A glutamine stands out among nonpolar neighbours on a helix of our target, the bacterial protein KorA. That helix, with nearby strands and loops, forms the site facing an antibody Fv.

KorA sequence: MKMIEQNSVDIAFSQKAAREITVVMRSKREWYFTFIADDPVTGKPNKYTLLTQRGKLRTWADPKYLFKFLHERGVIYGNFKLNQDEKHETNKYSSNSSP

Starting Fv: VH: QVQLVQSGAEVKKPGASVKVSCKAFGYIFTAYSIHWVRQAPGQGLEWVGMITTEDGSTNYAQKFQGRVTMTRDTSISTAYMELSRLRSDDTAVYYCARSTIIFRLYFDSWGQGTMVTVSS VL: DIQMTQSPSSVSASVGDRVTIACQASQYIRSALNWYQQRPGKAPQLLIYYASTLHSGVPSRFSGSGSGTDFTLTINSLQPEDFATYYCQQSRSVPFTFGGGTKLEIK

Modelled complex:
Amino acid sequence: MKMIEQNSVDIAFSQKAAREITVVMRSKREWYFTFIADDPVTGKPNKYTLLTQRGKLRTWADPKYLFKFLHERGVIYGNFKLNQDEKHETNKYSSNSSP
Amino acid sequence: QVQLVQSGAEVKKPGASVKVSCKAFGYIFTAYSIHWVRQAPGQGLEWVGMITTEDGSTNYAQKFQGRVTMTRDTSISTAYMELSRLRSDDTAVYYCARSTIIFRLYFDSWGQGTMVTVSS
Amino acid sequence: DIQMTQSPSSVSASVGDRVTIACQASQYIRSALNWYQQRPGKAPQLLIYYASTLHSGVPSRFSGSGSGTDFTLTINSLQPEDFATYYCQQSRSVPFTFGGGTKLEIK
Repeated sequence: MKMIEQNSVDIAFSQKAAREITVVMRSKREWYFTFIADDPVTGKPNKYTLLTQRGKLRTWADPKYLFKFLHERGVIYGNFKLNQDEKHETNKYSSNSSP
Repeated sequence: QVQLVQSGAEVKKPGASVKVSCKAFGYIFTAYSIHWVRQAPGQGLEWVGMITTEDGSTNYAQKFQGRVTMTRDTSISTAYMELSRLRSDDTAVYYCARSTIIFRLYFDSWGQGTMVTVSS
Repeated sequence: DIQMTQSPSSVSASVGDRVTIACQASQYIRSALNWYQQRPGKAPQLLIYYASTLHSGVPSRFSGSGSGTDFTLTINSLQPEDFATYYCQQSRSVPFTFGGGTKLEIK
């Protein structure tokens, strides 16, 4: 998973190059998103997420603001991966992202 | 402030090698790639190659394949370009530039350039 | 490799003029074209990316257009600080080739 700055995320979303957008609940107060885009050099898919300016994974404590962030960037559907406990993540939540 | 600072000018004889450094400031080094572009005196810009700073993978222009090695040290936010078996037509200013790593690539910050002179 | 052809190789113009610079790719590159300005003795600086998007801090008198193989950089109301050499560059595929440059001289 590659971590990129917001300008790069904004470019990818505005150019509709982002796919499989996924909201991840890491914990009850720690939410983030990922997406897939093709590597422009190799042409192969990579997974990306947002960095803060301090070099950390950008997270939201309240998922309402994460969904607002995505909606403002044109996201109207996506996937979610919910964990009740970070150490007990299982594939059962990945089946909820199918339809 | 995003800044790329390159090592100083070099004078080399034909057949030698040169290694140019490019130290990054003011941004997350692994969030961008580093490209190397050269410019012979009075001439245009020529892409030499690139390094993905996160994993160290490289891509070189065909004419430099086998003579150029690009590396990086993420602990000091520094990229390197080494060019071997130098000849007089390698005389140029060598620039490093950072590039975005997703979707479209463009060089939004450049080093000051390093003059490499190859003469006997 | 994708060859980039710029025209004209040089142009002389007055302050306040409108100047256009053309760039042609040897293959279809969609909109994967960037423009750089290089002042004498300085490193290049990004002006425009994705054919038409102005880089942050670039004056609005600069604009880019085109897609496919034919692209144009336009400078409206030319200013004294605009004398420089201008390069196009394709970012579709490696090697990321540059045009030969266009030297803009102010009368």

Every structure and every verdict on binding here comes from computation, with no measurement behind it. Antibody residues are marked VH or VL and numbered sequentially along each chain; unmarked residues are KorA's. Each mutant is made from, and compared with, the best design so far, called the incumbent.

## Mutant 1

VH Ala31 grazes Met3, Glu5 and Leu51, while VH Phe103, in CDR-H3, rests against Gln15 and Ala17. What follows from VH Ala31 to Ser with VH Phe103 to Leu?

Prediction: The score is essentially unmoved, and the starting design stays. Leucine keeps both contacts and adds Ile11, suggesting that it can stand in for phenylalanine. Serine remains peripheral.

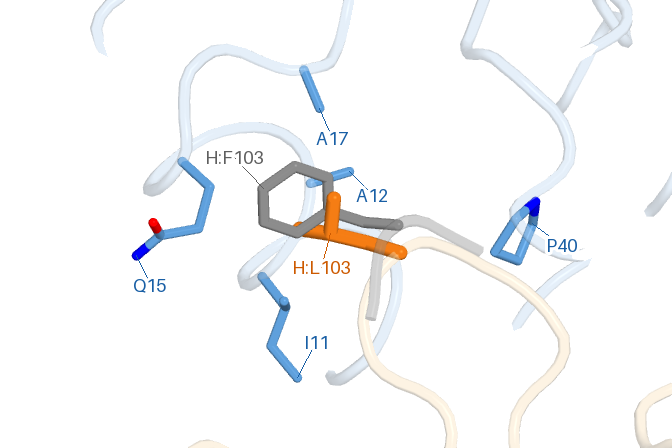
VH Phe103 to Leu near Ile11, Gln15 and Ala17, with the old side chain gray, the new orange and KorA residues blue. Dashes in these pictures mark polar contacts in a single prediction; the text follows the consensus of the predictions, so the two can differ.

## Mutant 2

VH Phe103 meets Gln15 and Ala17, and VL Phe96, in CDR-L3, brushes Val41. How does VH Phe103 to Tyr fare alongside VL Phe96 to Glu?

Prediction: This mutant is far superior by the score and becomes the incumbent. Tyrosine lies against Ile11, Gln15 and Ala17 and hydrogen-bonds to Gln15. The glutamate finds no lasting partner, but VL Tyr50 gains Gln15 and VL Val94 gains Val41, while VH Ile102 loses Ile4. A ring with a hydroxyl plausibly suits this partly polar patch, though the two substitutions are not separated.

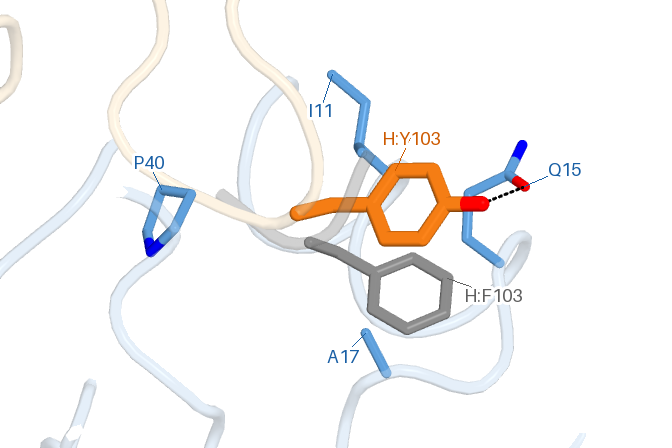
VH Phe103 to Tyr beside Ile11, Gln15 and Ala17.

## Mutant 3

VH Gly26, in CDR-H1, shares a backbone hydrogen bond with Asn96, and VH Tyr103 bonds to Gln15. What about VH Gly26 to Arg with VH Tyr103 to Val?

Prediction: Predicted affinity falls. Arginine makes no stable contact, and valine touches Ile11, Ala12 and Gln15 without a hydrogen bond. VH Arg104 picks up Ile11 and Gln15, apparently too little compensation, as VH Tyr106 and VL Tyr50 both lose Ile11.

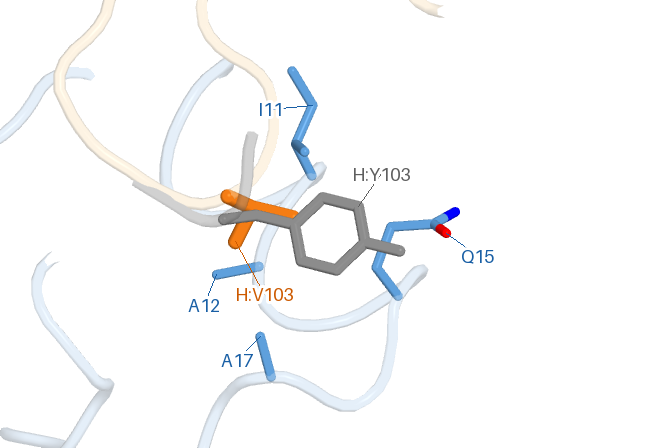
VH Tyr103 to Val beside Ile11, Ala12 and Gln15.

## Mutant 4

VH Tyr32, in CDR-H1, leans on Glu5 and hydrogen-bonds to it. What does VH Tyr32 to Gly do?

Prediction: The mutant is predicted to bind far more weakly, and it cannot be placed reliably on KorA. Glycine removes both ring and hydroxyl and may also loosen the loop, so this tyrosine looks like an anchor.

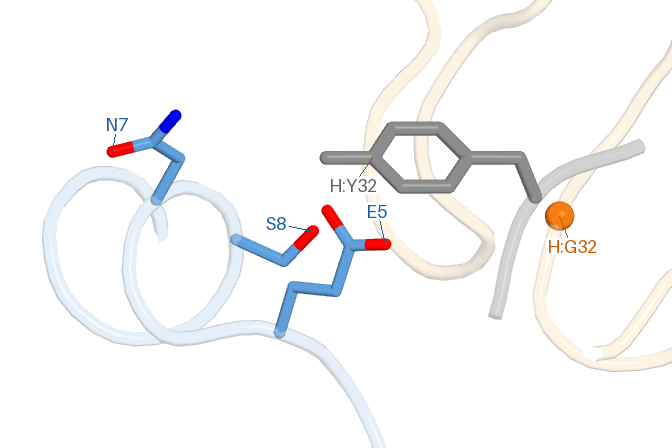
VH Tyr32 to Gly near Glu5, Asn7 and Ser8.

## Mutant 5

VH Tyr27 has a backbone hydrogen bond with Asn96, and VH Asp55, in CDR-H2, just reaches Lys2. Where do VH Tyr27 to Asn and VH Asp55 to Lys lead?

Prediction: Predicted affinity falls steeply, leaving no trustworthy model of the complex. The new lysine might repel Lys2, or losing the ring might unsettle CDR-H1.

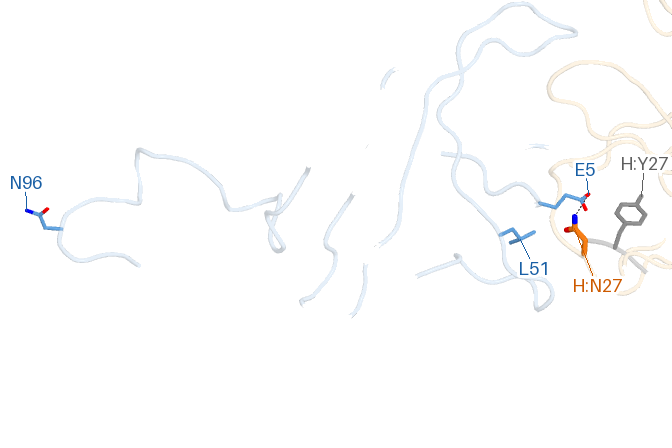
VH Tyr27 to Asn near Glu5, Leu51 and Asn96.

## Mutant 6

VH Tyr103 and VL Tyr50, in CDR-L2, both cover Ile11 and Gln15. What if we pair VH Tyr103 to Lys with VL Tyr50 to Met?

Prediction: The pair is far inferior by the score, and its binding geometry is uncertain. Two flexible chains, one charged, probably cover the helix less well than two rings.

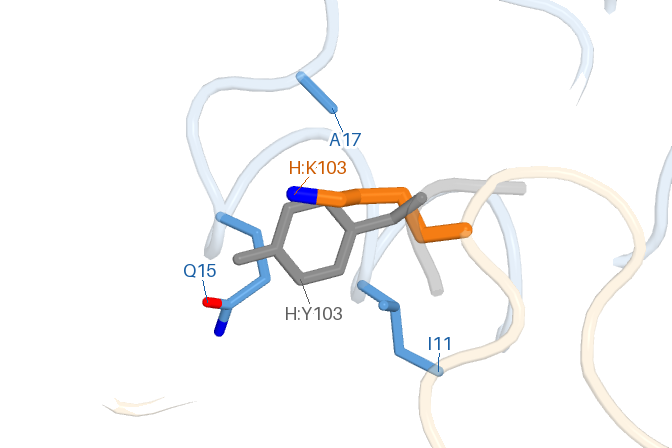
VH Tyr103 to Lys beside Ile11, Gln15 and Ala17.

## Mutant 7

VH Asp55 skims Lys2, while VH Tyr103 holds Gln15. How much changes with VH Asp55 to Thr and VH Tyr103 to Phe?

Prediction: Much weaker binding is predicted, in a different orientation. Phenylalanine now sits among Ile4, Ala12, Ala17, Phe35, Ala37 and Tyr48, and threonine has no consistent partner. Without its hydroxyl the ring may prefer greasier surroundings, although threonine could share responsibility.

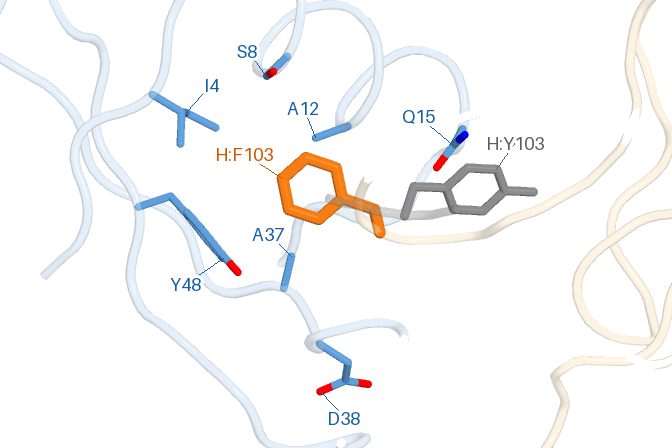
VH Tyr103 to Phe with Ile4, Ala12, Gln15, Ala37 and Tyr48.

## Mutant 8

VH Glu54, in CDR-H2, lightly touches Lys2 and Tyr93; VH Tyr103 spans Ile11, Gln15 and Ala17. What comes of VH Glu54 to Asp with VH Tyr103 to Val?

Prediction: The combination is predicted to be harmful. Aspartate forms a salt bridge with Lys2, but valine gives up Ala17 and the Gln15 hydrogen bond, which seems to cost more.

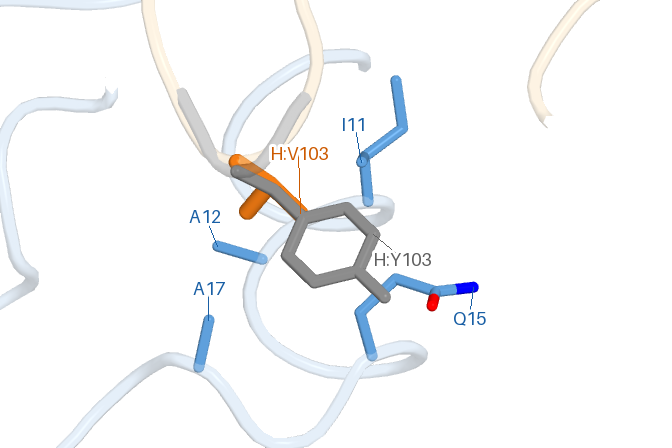
VH Tyr103 to Val with Ile11, Ala12, Gln15 and Ala17.

## Mutant 9

From those same contacts, how does VH Glu54 to Asp fare with VH Tyr103 to Leu?

Prediction: It is inferior by the score. VH Asp54 and VH Asp55 both pair with Lys2, and leucine reaches Ile11, Ala12, Gln15 and Ala17. Nonpolar contact apparently cannot replace tyrosine's ring and hydrogen bond.

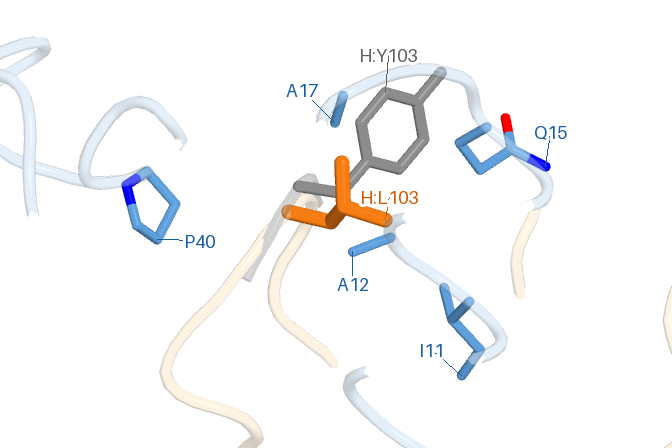
VH Tyr103 to Leu near Ile11, Ala12, Gln15 and Ala17.

## Mutant 10

VH Ile102 nestles among Ser8, Ala12, Phe35, Ala37 and Tyr48, whereas VH Glu54 only grazes Lys2 and Tyr93. What of VH Glu54 to Tyr with VH Ile102 to Gly?

Prediction: Predicted affinity falls sharply, and no dependable arrangement emerges. Vacating a largely hydrophobic pocket is a likely cause, though an acid near Lys2 also disappears.

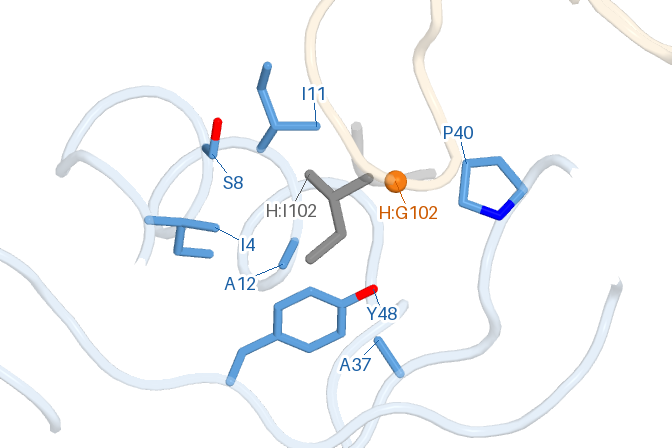
VH Ile102 to Gly, laid onto the incumbent's pose, among Ser8, Ala12, Ala37 and Tyr48.

## Mutant 11

Consider again the two tyrosines over Ile11 and Gln15. What happens with VH Tyr103 to Leu and VL Tyr50 to Lys?

Prediction: Together they are predicted to be very harmful. Leucine makes the same contacts as in mutant 9, while lysine hydrogen-bonds to Gln15 but leaves Ile11. A bond to Gln15 from elsewhere seems insufficient when both rings are gone.

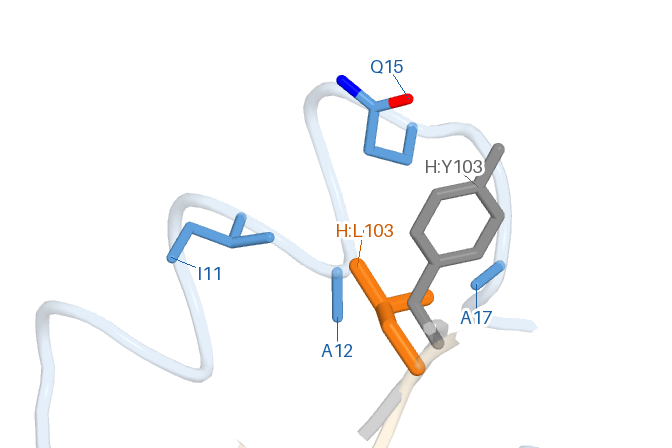
VH Tyr103 to Leu beside Ile11, Ala12, Gln15 and Ala17.

## Mutant 12

VH Glu54 still makes only glancing contact with Lys2 and Tyr93. What does VH Glu54 to Asp do alone?

Prediction: It is predicted to bind more tightly and becomes the incumbent. Aspartate forms the Lys2 salt bridge, presumably because the shorter chain places the same charge better. This points to VH position 103 as the liability in mutants 8 and 9.

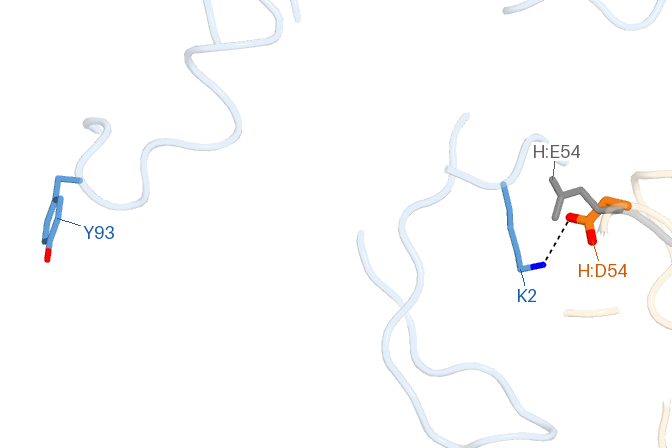
VH Glu54 to Asp near Lys2 and Tyr93.

## Mutant 13

VH Tyr103 contacts Ile11, Gln15 and Ala17. How does VH Tyr103 to Ile compare?

Prediction: The mutant is far inferior by the score. Isoleucine touches the same residues but makes no hydrogen bond to Gln15. This single substitution is the cleanest evidence for tyrosine, although ring shape and hydroxyl may both contribute.

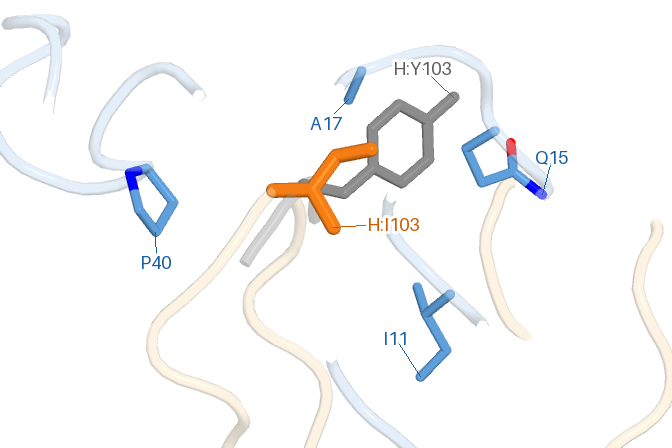
VH Tyr103 to Ile beside Ile11, Gln15 and Ala17.

## Mutant 14

VH Ile28 touches Glu5, Leu51 and Gly55, with a backbone hydrogen bond to Glu5; VH Ile102 fills the pocket by Phe35 and Tyr48. What results from VH Ile28 to Val with VH Ile102 to Gln?

Prediction: Far weaker binding is expected, and the modelled placement is unreliable. Burying a polar amide is the likelier problem, but the trim to valine is not tested alone.

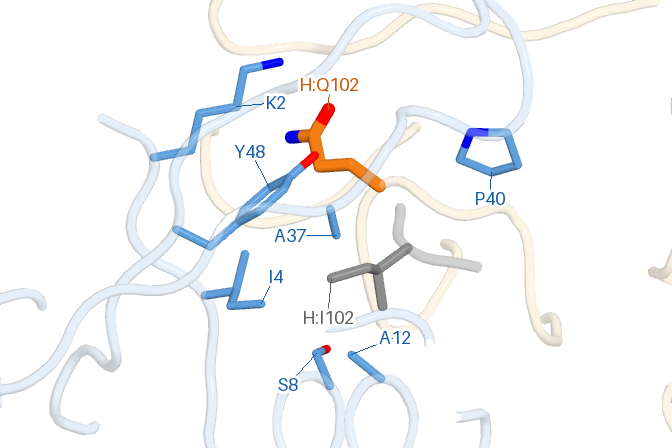
VH Ile102 to Gln among Ile4, Ser8, Ala12, Ala37 and Tyr48.

## Mutant 15

In CDR-H3, VH Thr100 hardly reaches Ile11, and VH Leu105 rests on Pro40. What should we expect from VH Thr100 to Ile with VH Leu105 to Pro?

Prediction: Predicted affinity rises, and both substitutions enter the incumbent. Isoleucine settles against Ile11, and proline keeps Pro40. VH Ile101 gains Lys2 and a backbone hydrogen bond with Tyr48, and VH Ile102 regains Ile4, though VH Ile28 loses its bond to Glu5. Better nonpolar contact, a stiffer loop or both could explain the gain.

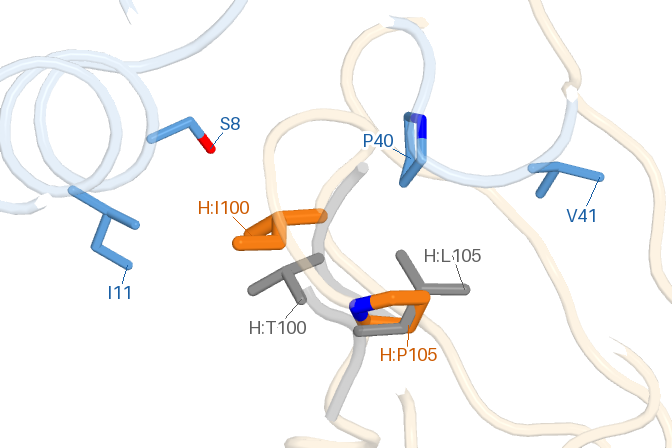
VH Thr100 to Ile and VH Leu105 to Pro near Ile11 and Pro40.

## Mutant 16

VH Tyr106 lies on Ile11 and hydrogen-bonds to Asn7. What is the effect of VH Tyr106 to Phe?

Prediction: It is predicted to be harmless, without displacing the incumbent. The Ile11 contact survives while the Asn7 bond goes, so this hydroxyl appears dispensable.

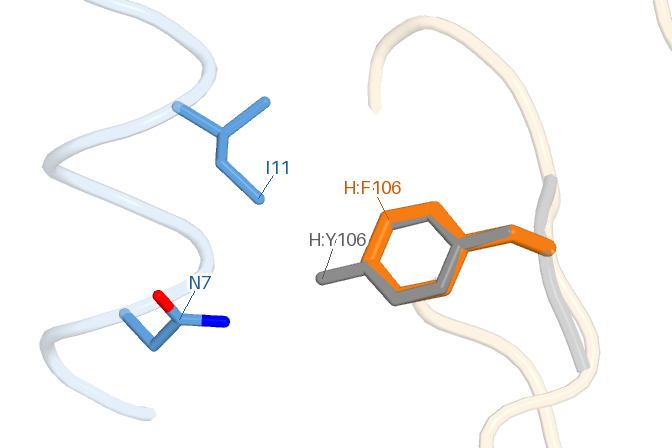
VH Tyr106 to Phe beside Asn7 and Ile11.

## Mutant 17

VH Tyr103 covers Ile11, Gln15 and Ala17, and VH Arg104 brushes Pro40. What about VH Tyr103 to Asp with VH Arg104 to His?

Prediction: Predicted affinity falls a long way, with no credible docking. A short, charged aspartate probably suits the surface around Ile11 poorly; histidine's share is unknown.

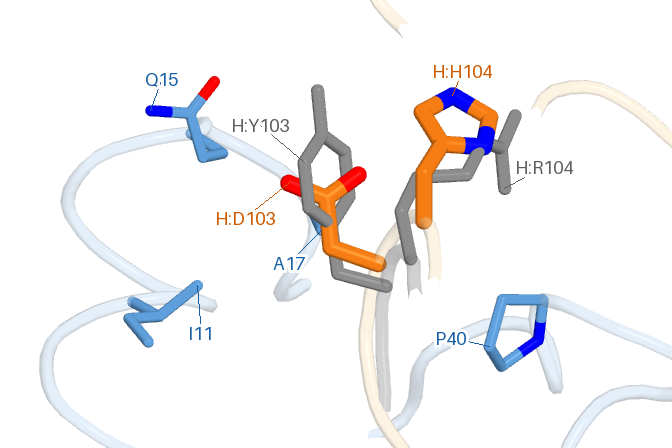
VH Tyr103 to Asp and VH Arg104 to His near Ile11, Gln15, Ala17 and Pro40.

## Mutant 18

VH Thr52, in CDR-H2, sits just within reach of Lys2. What does VH Thr52 to Glu bring?

Prediction: The score stays about level, and the incumbent remains. Glutamate forms a salt bridge with Lys2, but VH Asp55 loses its own, and the new charge lies near Asp39. These effects plausibly cancel.

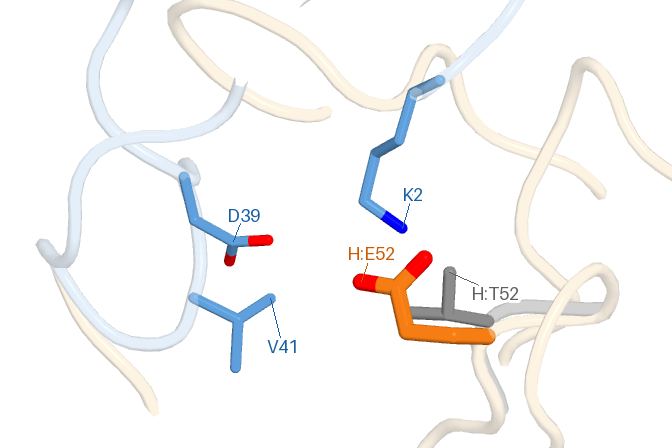
VH Thr52 to Glu near Lys2, Asp39 and Val41.

## What does KorA want from a binder?

Mutant 15 is the best overall, far superior to the start by the score. It carries VH Glu54 to Asp, VH Thr100 to Ile, VH Phe103 to Tyr, VH Leu105 to Pro and VL Phe96 to Glu.

Its sequence: VH: QVQLVQSGAEVKKPGASVKVSCKAFGYIFTAYSIHWVRQAPGQGLEWVGMITTDDGSTNYAQKFQGRVTMTRDTSISTAYMELSRLRSDDTAVYYCARSIIIYRPYFDSWGQGTMVTVSS VL: DIQMTQSPSSVSASVGDRVTIACQASQYIRSALNWYQQRPGKAPQLLIYYASTLHSGVPSRFSGSGSGTDFTLTINSLQPEDFATYYCQQSRSVPETFGGGTKLEIK

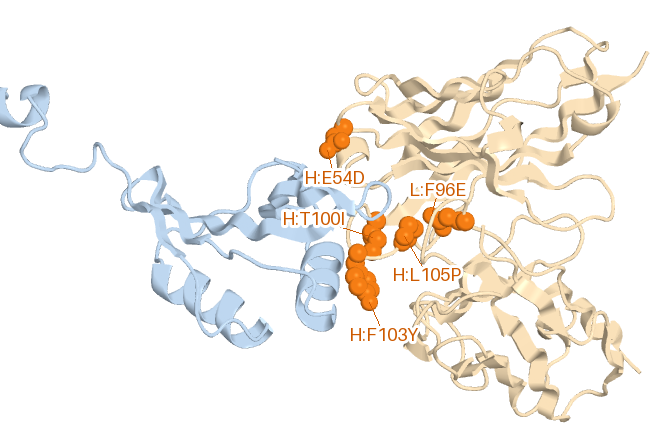
The final complex, with KorA pale blue, the Fv pale orange and side chains that differ from the start as orange spheres.

The predictions favor a largely hydrophobic CDR-H3, with tyrosine at VH 103 to cover Ile11 and Ala17 while bonding to Gln15, and isoleucine at VH 102 in the pocket by Phe35, Ala37 and Tyr48. VH Ile100 and VH Pro105 are favored as a pair, and either tyrosine or phenylalanine serves at VH 106. Around this core, they favor VH Tyr32 against Glu5, a short acid at VH 54 facing Lys2, and probably VL Tyr50 over Ile11.

They argue against replacing VH Tyr103 with an aliphatic residue or stripping the side chain from VH Tyr32. On the evidence of paired substitutions, they also discourage a charge at VH 103 and glycine or glutamine at VH 102. A further acid at VH 52 brings no predicted gain once Lys2 already has partners.